Nanobody variants against C-factor

The target is C-factor from Euteleosteomorpha: MEVYETNVAGPFLLAKMFLPLLKKAADGNSEKHKGNTMSCRRAAIINISTLISSMEKCSETFHVAPMYAYRTSKAALNMLTCCLAEDFKTHNILVTAIHPGWVRTELGGTEAPLTTRDSVLSMVSVMSFLGNKDSGMLLDRQGNTIPW

The starting nanobody, numbered sequentially along its chain: QVQLVETGGGLVQPGGSLRLSCTASGFPIRPYDMNWVRQAPGKGLEWLSGIVGYGESTYYADSVKGRFTISRDNAKNTLYLQMNSLQPDDTAVYFCAKSDGDYYRFDDLDLLGIWGQGTQVTVSS

Backbone model:
């Protein structure tokens, strides 16, 4: 159950802990931003999720990476992202999940096509143009929506 | 309308060089993994090279590694393939293609969504 603690309970507790600071950032930046706009420059929570948490894409991804506990925990993280997005909406806090691609890490392995640098460059670029329509969504590293 | 258009093909002698260009219209190439693929006469499609969206990492099929170089200019919305040390078996129609995928597999042709119409390269002595 350590994976659920890391991927679900941890992100939830962090969101609750930082909510006062996120509210303060969202209000303090309101003079620079129009009304109810959301952006990473204003205030945001970005959860790191995965393509293989998508139920719609399960049949095409399962044989590459069956990983039951990881998949189900990240699907739960996707639900948490949706819940936090709705809960924090009135505070103009953007909450979204991003799939970082298949990255050369201990989890991703040496055969993964992305370096950590490529993944970070992609995610920072996507974060620079996230807005209200992206809150509560799972996105890939190009900014496209990944289905549930 | 989204479109990829390849240019720069032609006739070249063995050992020669060509630079292919692929210009995108209707979408920016910067976010996307972009690829070069070729089809030799009477043969299937062969993936040659890919470049990572937003990043700079590049990948090559063993058949062209060391001879071909993929690059792009995001400001011109153009992908390039520099081809050196060309040989007769490099004769093919060369396509550029945009990956649809956030998937791991650059060399999976089924993950390529938008294709150009291709440019002919002929290496002949």
């Amino acid at each position: 159950m350590e994976v659920y603690e890391t991927n679900v309970a941890g992100p939830f507790l962090l969101a609750k802990m930082f909510l006062p600071l996120l509210k303060k950032a969202a209000d303090g930046n309101s003079e620079k931003h129009k009304g109810n706009t959301m952006s990473c420059r204003r205030a945001a929570i970005i959860n790191i999720s995965t393509l293989i948490s998508s139920m719609e894409k399960c049949s095409e991804t399962f044989h590459v990476a069956p990983m039951y506990a990881y998949r189900t925990s990240k699907a739960a993280l996707n639900m948490l992202t949706c819940c936090l997005a709705e809960d924090f909406k009135t505070h103009n806090i953007l909450v979204t999940a991003i799939h970082p691609g298949w990255v050369r890490t201990e989890l991703g392995g040496t055969e993964a096509p992305l370096t950590t640098r490529d993944s970070v460059l992609s995610m920072v670029s996507v974060m620079s143009f996230l807005g209200n329509k992206d809150s509560g969504m799972l996105l890939d590293r190009q900014g496209n929506t990944i289905p549930w | 309308q989204v479109q990829l258009v390849e240019t720069g093909g032609g006739l070249v002698q063995p050992g020669g060089s060509l630079r292919l260009s692929c210009t995108a219209s209707g979408f920016p190439i910067r976010p996307y993994d972009m690829n070069w693929v070729r089809q030799a006469p009477g043969k299937g499609l062969e993936w040659l090279s890919g470049i990572v969206g937003y990043g700079e990492s590049t990948y090559y099929a063993d058949s062209v590694k060391g001879r071909f170089t993929i690059s792009r200019d995001n400001a011109k919305n153009t992908l390039y393939l520099q081809m050196n040390s060309l040989q007769p078996d490099d004769t093919a129609v060369y396509f550029c293609a945009k990956s649809d995928g956030d998937y791991y597999r650059f060399d999976d042709l089924d993950l390529l969504g938008i294709w150009g119409q291709g440019t002919q390269v002929t290496v002949s002595s």

Every structure and every verdict on binding here is a computed prediction, with nothing measured.

Round 1. Q: Is a nanobody with proline 31 to leucine and serine 57 to leucine predicted to bind more strongly than the start? A: No, far more weakly. In the start, Pro31 rests against target Gln142 and Ser57 hydrogen-bonds to target Asp118. A leucine side chain cannot make that bond, a plausible cost, but the variant has no reliable placement and either swap could be responsible.

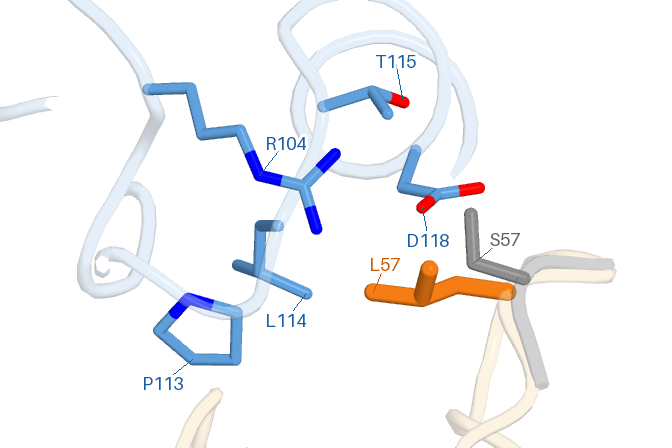
Serine 57 to leucine, overlaid on the earlier pose near target Asp118, with the old side chain gray, the new one orange and target residues blue. The close-ups each come from a single predicted structure, whose polar contacts are dashed; only those that persist from model to model count as bonds in the text.

Round 2. Q: How would valine 52 to alanine and phenylalanine 106 to tyrosine change the interaction? A: They are predicted to weaken it greatly. Val52 in CDR2 lies against target Leu114 and Asp118, and Phe106 in CDR3 against target Pro113. Alanine may leave a gap, or tyrosine's hydroxyl may fit poorly; the modelled complex is too uncertain to say.

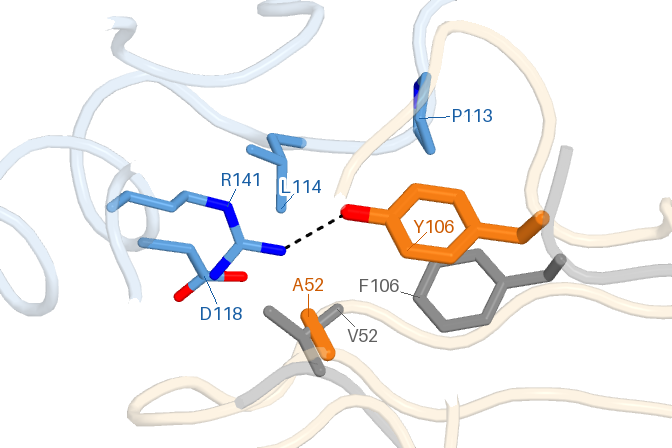
Valine 52 to alanine and phenylalanine 106 to tyrosine, with target Pro113, Leu114 and Asp118.

Round 3. Q: What do proline 31 to leucine and tyrosine 104 to tryptophan mean for target engagement? A: Much weaker engagement is expected. The binder's Pro31 touches target Gln142, and its Tyr104 meets target Trp102. Both replacements are bulkier and might crowd these spots, though no dependable arrangement emerges to confirm it.

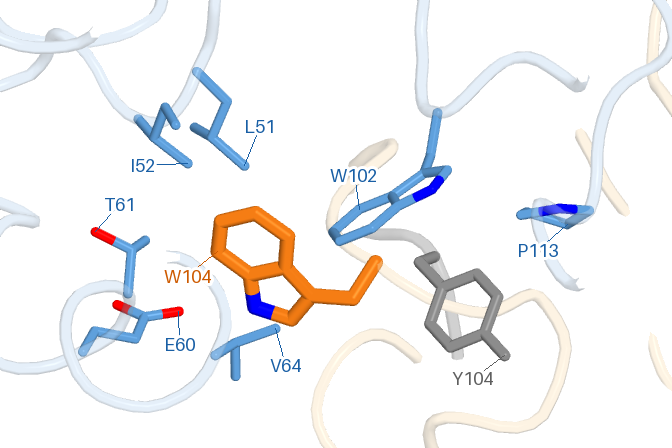
Tyrosine 104 to tryptophan, with target Val64, Trp102 and Pro113.

Round 4. Q: What would you anticipate from tyrosine 32 to phenylalanine and glycine 53 to aspartate? A: A steep decline in predicted binding. Tyr32 in CDR1 leans on target Gln142, while the backbone of binder Gly53 hydrogen-bonds to target Ser122 and Arg141. So close an approach may leave no room for aspartate, but the variant's own contacts are unresolved.

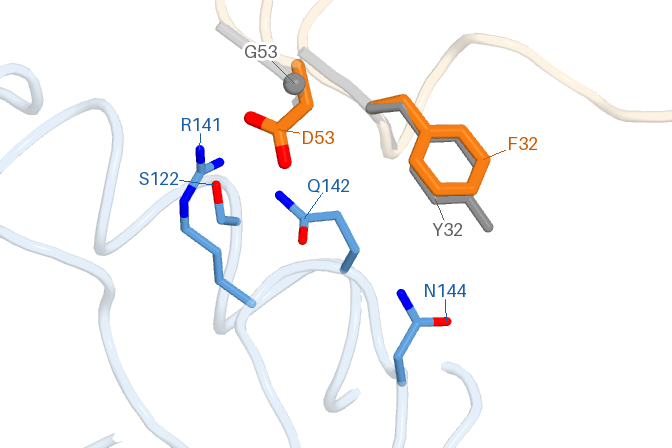
Glycine 53 to aspartate and tyrosine 32 to phenylalanine, overlaid on the earlier pose near target Ser122, Arg141 and Gln142.

Round 5. Q: Should I prioritize proline 31 to glutamine with aspartate 33 to alanine? A: No, computed binding falls sharply. Alanine removes the charge behind the salt bridge from binder Asp33 to target Arg141, and glutamine replaces the rigid ring beside target Gln142. Either loss could explain why the variant finds no convincing position.

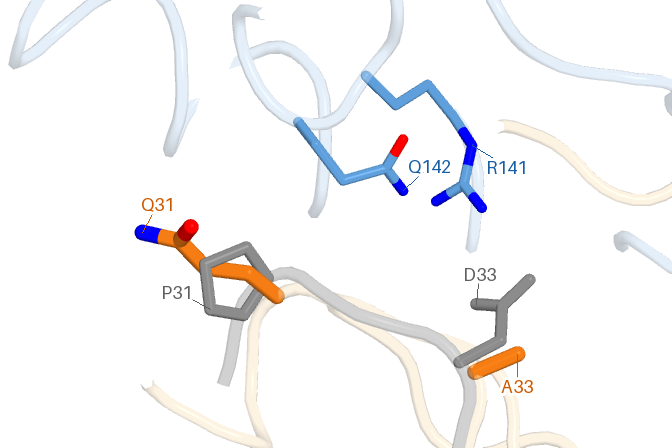
Proline 31 to glutamine and aspartate 33 to alanine, with target Arg141 and Gln142.

Round 6. Q: Do valine 52 to glycine, arginine 105 to tyrosine and phenylalanine 106 to proline make a stronger binder? A: No, a far weaker one is predicted, with its placement uncertain. Binder Arg105 has no steady partner, but Val52 covers target Leu114 and Asp118, and binder Phe106 covers target Pro113. Stripping away that nonpolar bulk probably hurts.

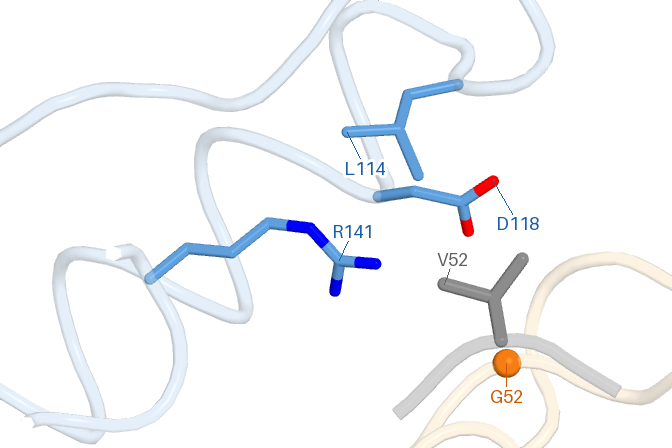
Valine 52 to glycine, overlaid on the earlier pose near target Leu114 and Asp118.

Round 7. Q: How would valine 52 to isoleucine and threonine 58 to isoleucine alter the interaction? A: They are predicted to strengthen it, and this variant becomes the incumbent. Binder Ile52 keeps valine's contacts with target Leu114 and Asp118, perhaps filling the space better, while position 58 makes no lasting contact before or after. Elsewhere, binder Asp102 gains a salt bridge to target Arg141. Neither swap can be credited alone.

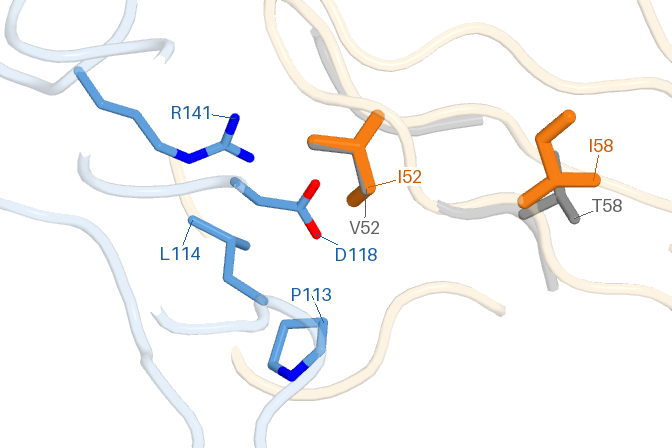
Valine 52 and threonine 58 to isoleucine, with target Leu114, Asp118 and Arg141.

Round 8. Q: What follows for engagement from isoleucine 29 to leucine, arginine 105 to proline and aspartate 107 to arginine? A: Stronger engagement is expected, and all three join the incumbent. Binder Arg105 only grazes target Trp102 beforehand, and none of the new residues holds a steady contact. The gain may come indirectly through loop shape: binder Tyr32 now hydrogen-bonds to target Asn144, and binder Tyr54 and Tyr103 reach target Val126 and Leu51, respectively.

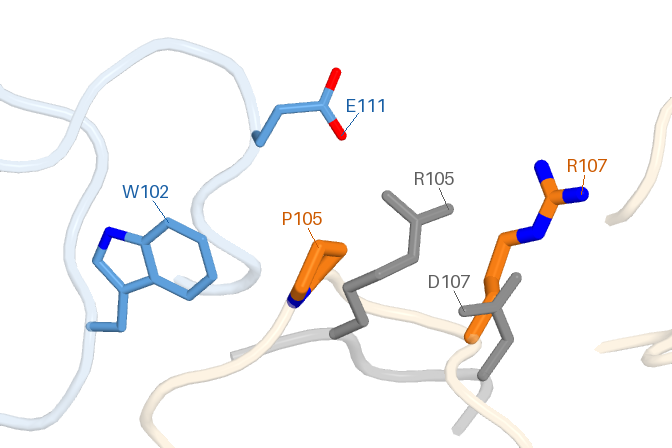
Arginine 105 to proline and aspartate 107 to arginine, with target Trp102 and Glu111.

Round 9. Q: What would you expect from aspartate 33 to tryptophan, tyrosine 54 to threonine and tyrosine 104 to threonine? A: A large decline in modelled binding, with no trustworthy complex. The incumbent's Asp33 pairs with target Arg141, its Tyr54 spans target Ser122, Ser125, Val126 and Gln142, and its Tyr104 touches target Val64. Losing a charge and two broad rings probably sacrifices too much.

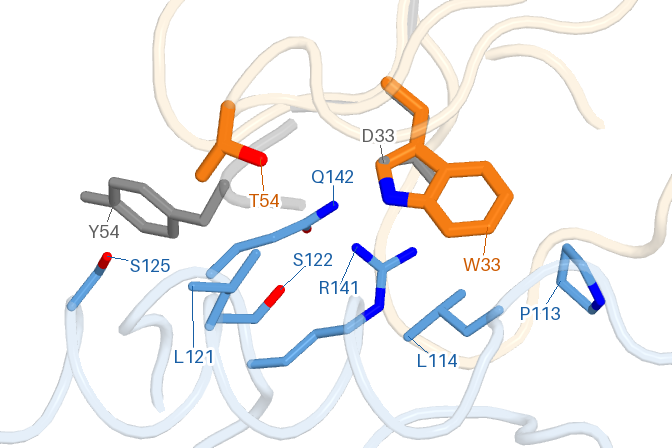
Tyrosine 54 to threonine and aspartate 33 to tryptophan, overlaid on the earlier pose near target Ser122, Ser125 and Arg141.

Round 10. Q: Do proline 31 to arginine and phenylalanine 106 to tyrosine deserve priority? A: No, predicted binding falls. Binder Arg31 still touches target Gln142 and adds hydrogen bonds to its backbone and to target Asn144, while binder Tyr106 stays on target Pro113. The binder's Gly53 also gains backbone bonds to target Ser122 and Arg141. However, its Tyr54 loses target Val126 and Gln142, so the lost packing may outweigh the extra bonds.

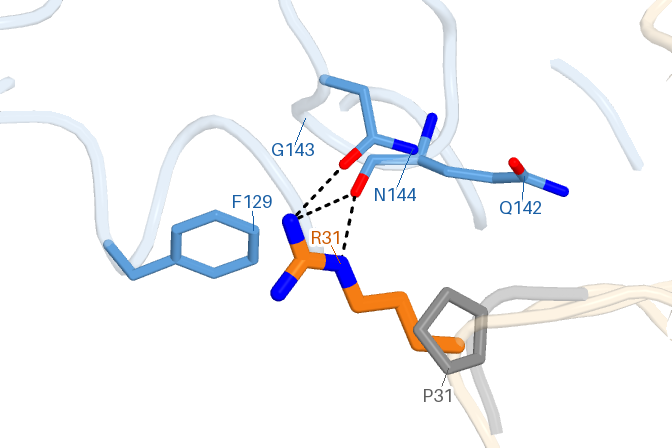
Proline 31 to arginine, with target Gln142 and Asn144.

Round 11. Q: Does a variant with aspartate 33 to serine and tyrosine 54 to aspartate bind more strongly than the incumbent? A: No, it is predicted to be far weaker and cannot be placed reliably. Serine cannot keep the salt bridge to target Arg141. Aspartate puts a charge where a ring lies along the target helix at Ser122, Ser125 and Val126, and burying it would probably be costly.

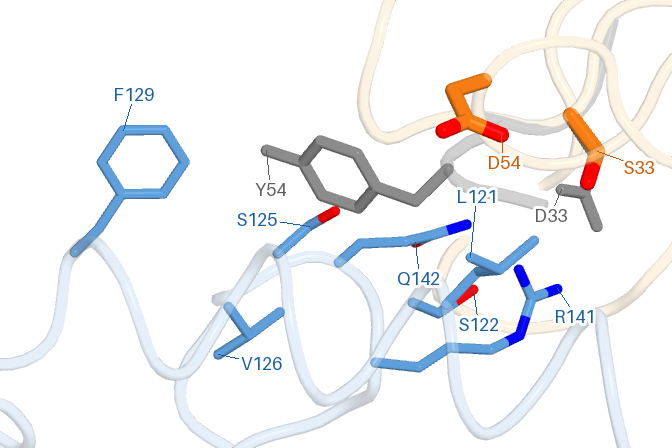
Tyrosine 54 to aspartate and aspartate 33 to serine, overlaid on the earlier pose near target Val126 and Arg141.

Round 12. Q: How would isoleucine 52 to tyrosine and tyrosine 54 to histidine affect the interaction? A: They are computed to weaken it severely. Tyrosine may overfill isoleucine's place against target Leu114 and Asp118, while the smaller, more polar histidine may cover the target helix less well. Both ideas rest on the incumbent's contacts, since the new ones are unclear.

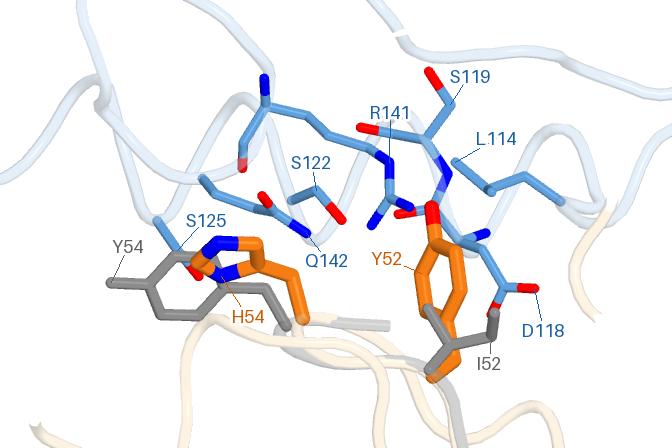
Tyrosine 54 to histidine and isoleucine 52 to tyrosine, overlaid on the earlier pose near target Leu114, Asp118 and Ser122.

Round 13. Q: What happens to engagement with serine 57 to lysine and tyrosine 104 to lysine? A: It is predicted to become much weaker, leaving no clear binding geometry. Binder Ser57 bonds to target Asp118 through both backbone and side chain, and binder Tyr104 rests on target Val64. Lysine's charge complements aspartate, but it may be too long for the first site and too polar for the second.

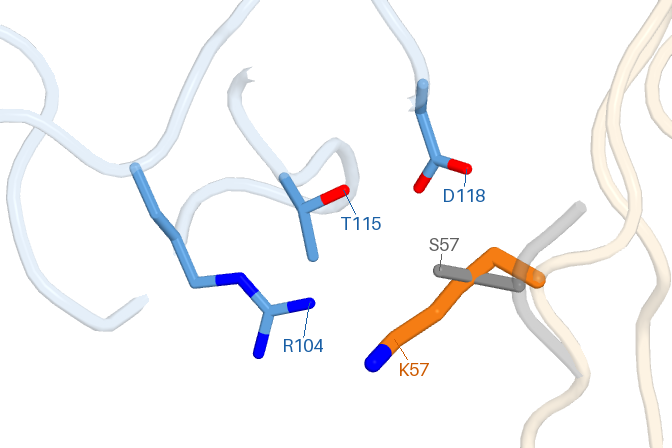
Serine 57 to lysine, overlaid on the earlier pose near target Arg104, Thr115 and Asp118.

Round 14. Q: If you tried glutamate 56 to glycine and arginine 107 to tyrosine, what would you anticipate? A: A large drop in predicted binding. Binder Arg107 has no regular contact, but Glu56 lies against target Arg117 and Leu121, forms a salt bridge with that arginine and bonds through its backbone to target Asp118. Glycine removes a like charge near that aspartate, yet the lost bridge and packing may matter more. The variant's placement is unsettled.

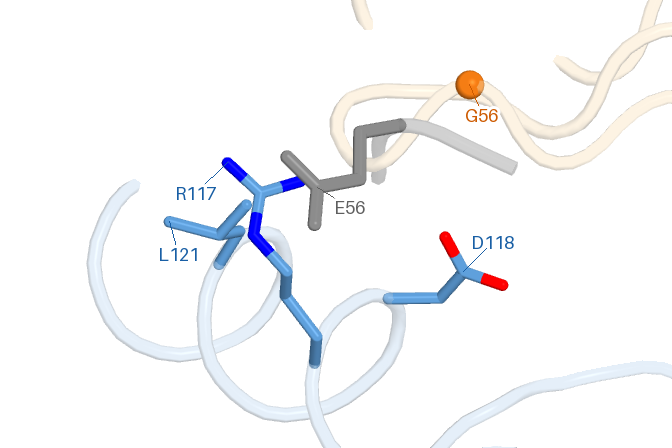
Glutamate 56 to glycine, with target Arg117, Asp118 and Leu121.

Round 15. Q: Should I prioritize proline 31 to methionine with glycine 55 to serine? A: No, expected binding falls steeply. Binder Pro31 sits on target Gln142, whereas binder Gly55 merely brushes target Asp118, Leu121 and Ser122. These contacts explain little, and no credible new complex emerges. Proline and glycine both shape loops, so backbone geometry may be the issue.

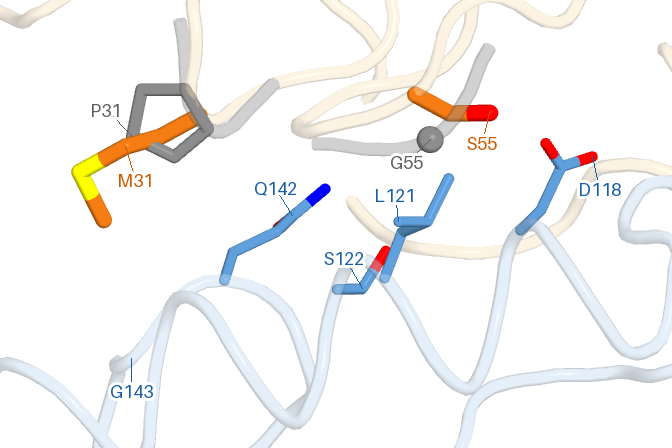
Glycine 55 to serine and proline 31 to methionine, overlaid on the earlier pose near target Leu121 and Gln142.

Round 16. Q: Do proline 105 to arginine and leucine 111 to alanine give a stronger binder than the incumbent? A: Yes, a stronger one is predicted, and both swaps are kept. Unlike proline, the restored binder Arg105 lies against target Glu111 and forms a salt bridge with it, while binder Tyr104 gains contact with target Pro113. Binder position 111 has no steady contact either way. Arg105 lacks this bridge in the start, so its value seems to depend on the surrounding loop.

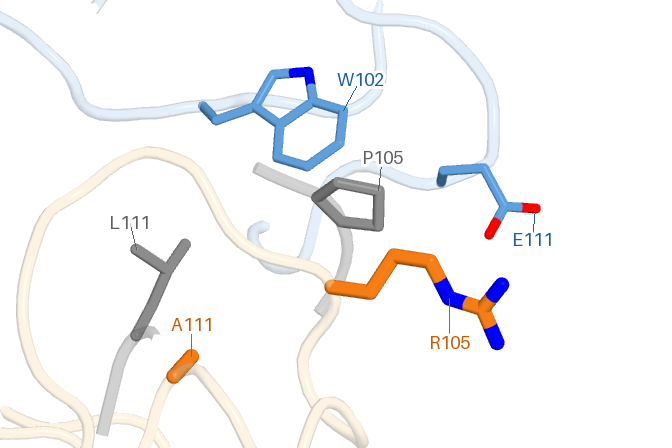
Proline 105 to arginine and leucine 111 to alanine, with target Trp102 and Glu111.

The best design overall comes from round 16: QVQLVETGGGLVQPGGSLRLSCTASGFPLRPYDMNWVRQAPGKGLEWLSGIIGYGESIYYADSVKGRFTISRDNAKNTLYLQMNSLQPDDTAVYFCAKSDGDYYRFRDLDALGIWGQGTQVTVSS

It differs from the start by Leu29, Ile52, Ile58, Arg107 and Ala111. Its predicted binding is far better, with moderate confidence in the modelled interface.

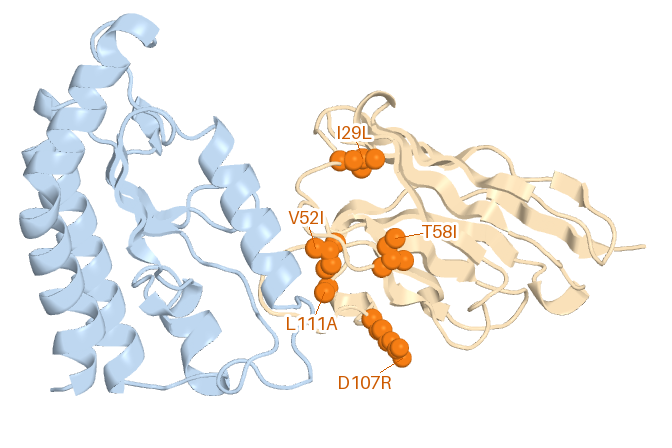
The final complex, with the target pale blue, the binder pale orange and side chains that differ from the start as orange spheres.

The predictions favor a binder whose CDR2 fits closely along the target helix from Arg117 to Phe129. That means a medium, branched hydrophobic residue at 52, tyrosine at 54, glycines at 53 and 55, glutamate at 56 facing target Arg117, and a small hydrogen-bonding serine at 57 facing target Asp118. Binder Tyr59, never varied, bonds to target Arg104 and Pro113.

Around this core, they favor matched charges: binder Asp33 and Asp102 for target Arg141, and binder Arg105 for target Glu111 where the loop allows. Rings complete the interface, with binder Pro31 and Tyr32 on target Gln142, and binder Tyr103, Tyr104 and Phe106 over target Trp102 and Pro113.

The predictions disfavor removing the interface acids, shrinking the aromatics, replacing Pro31, putting very small or very large residues at 52, and enlarging positions 53, 55 or 57. Because every round combines swaps, each of these preferences remains an inference.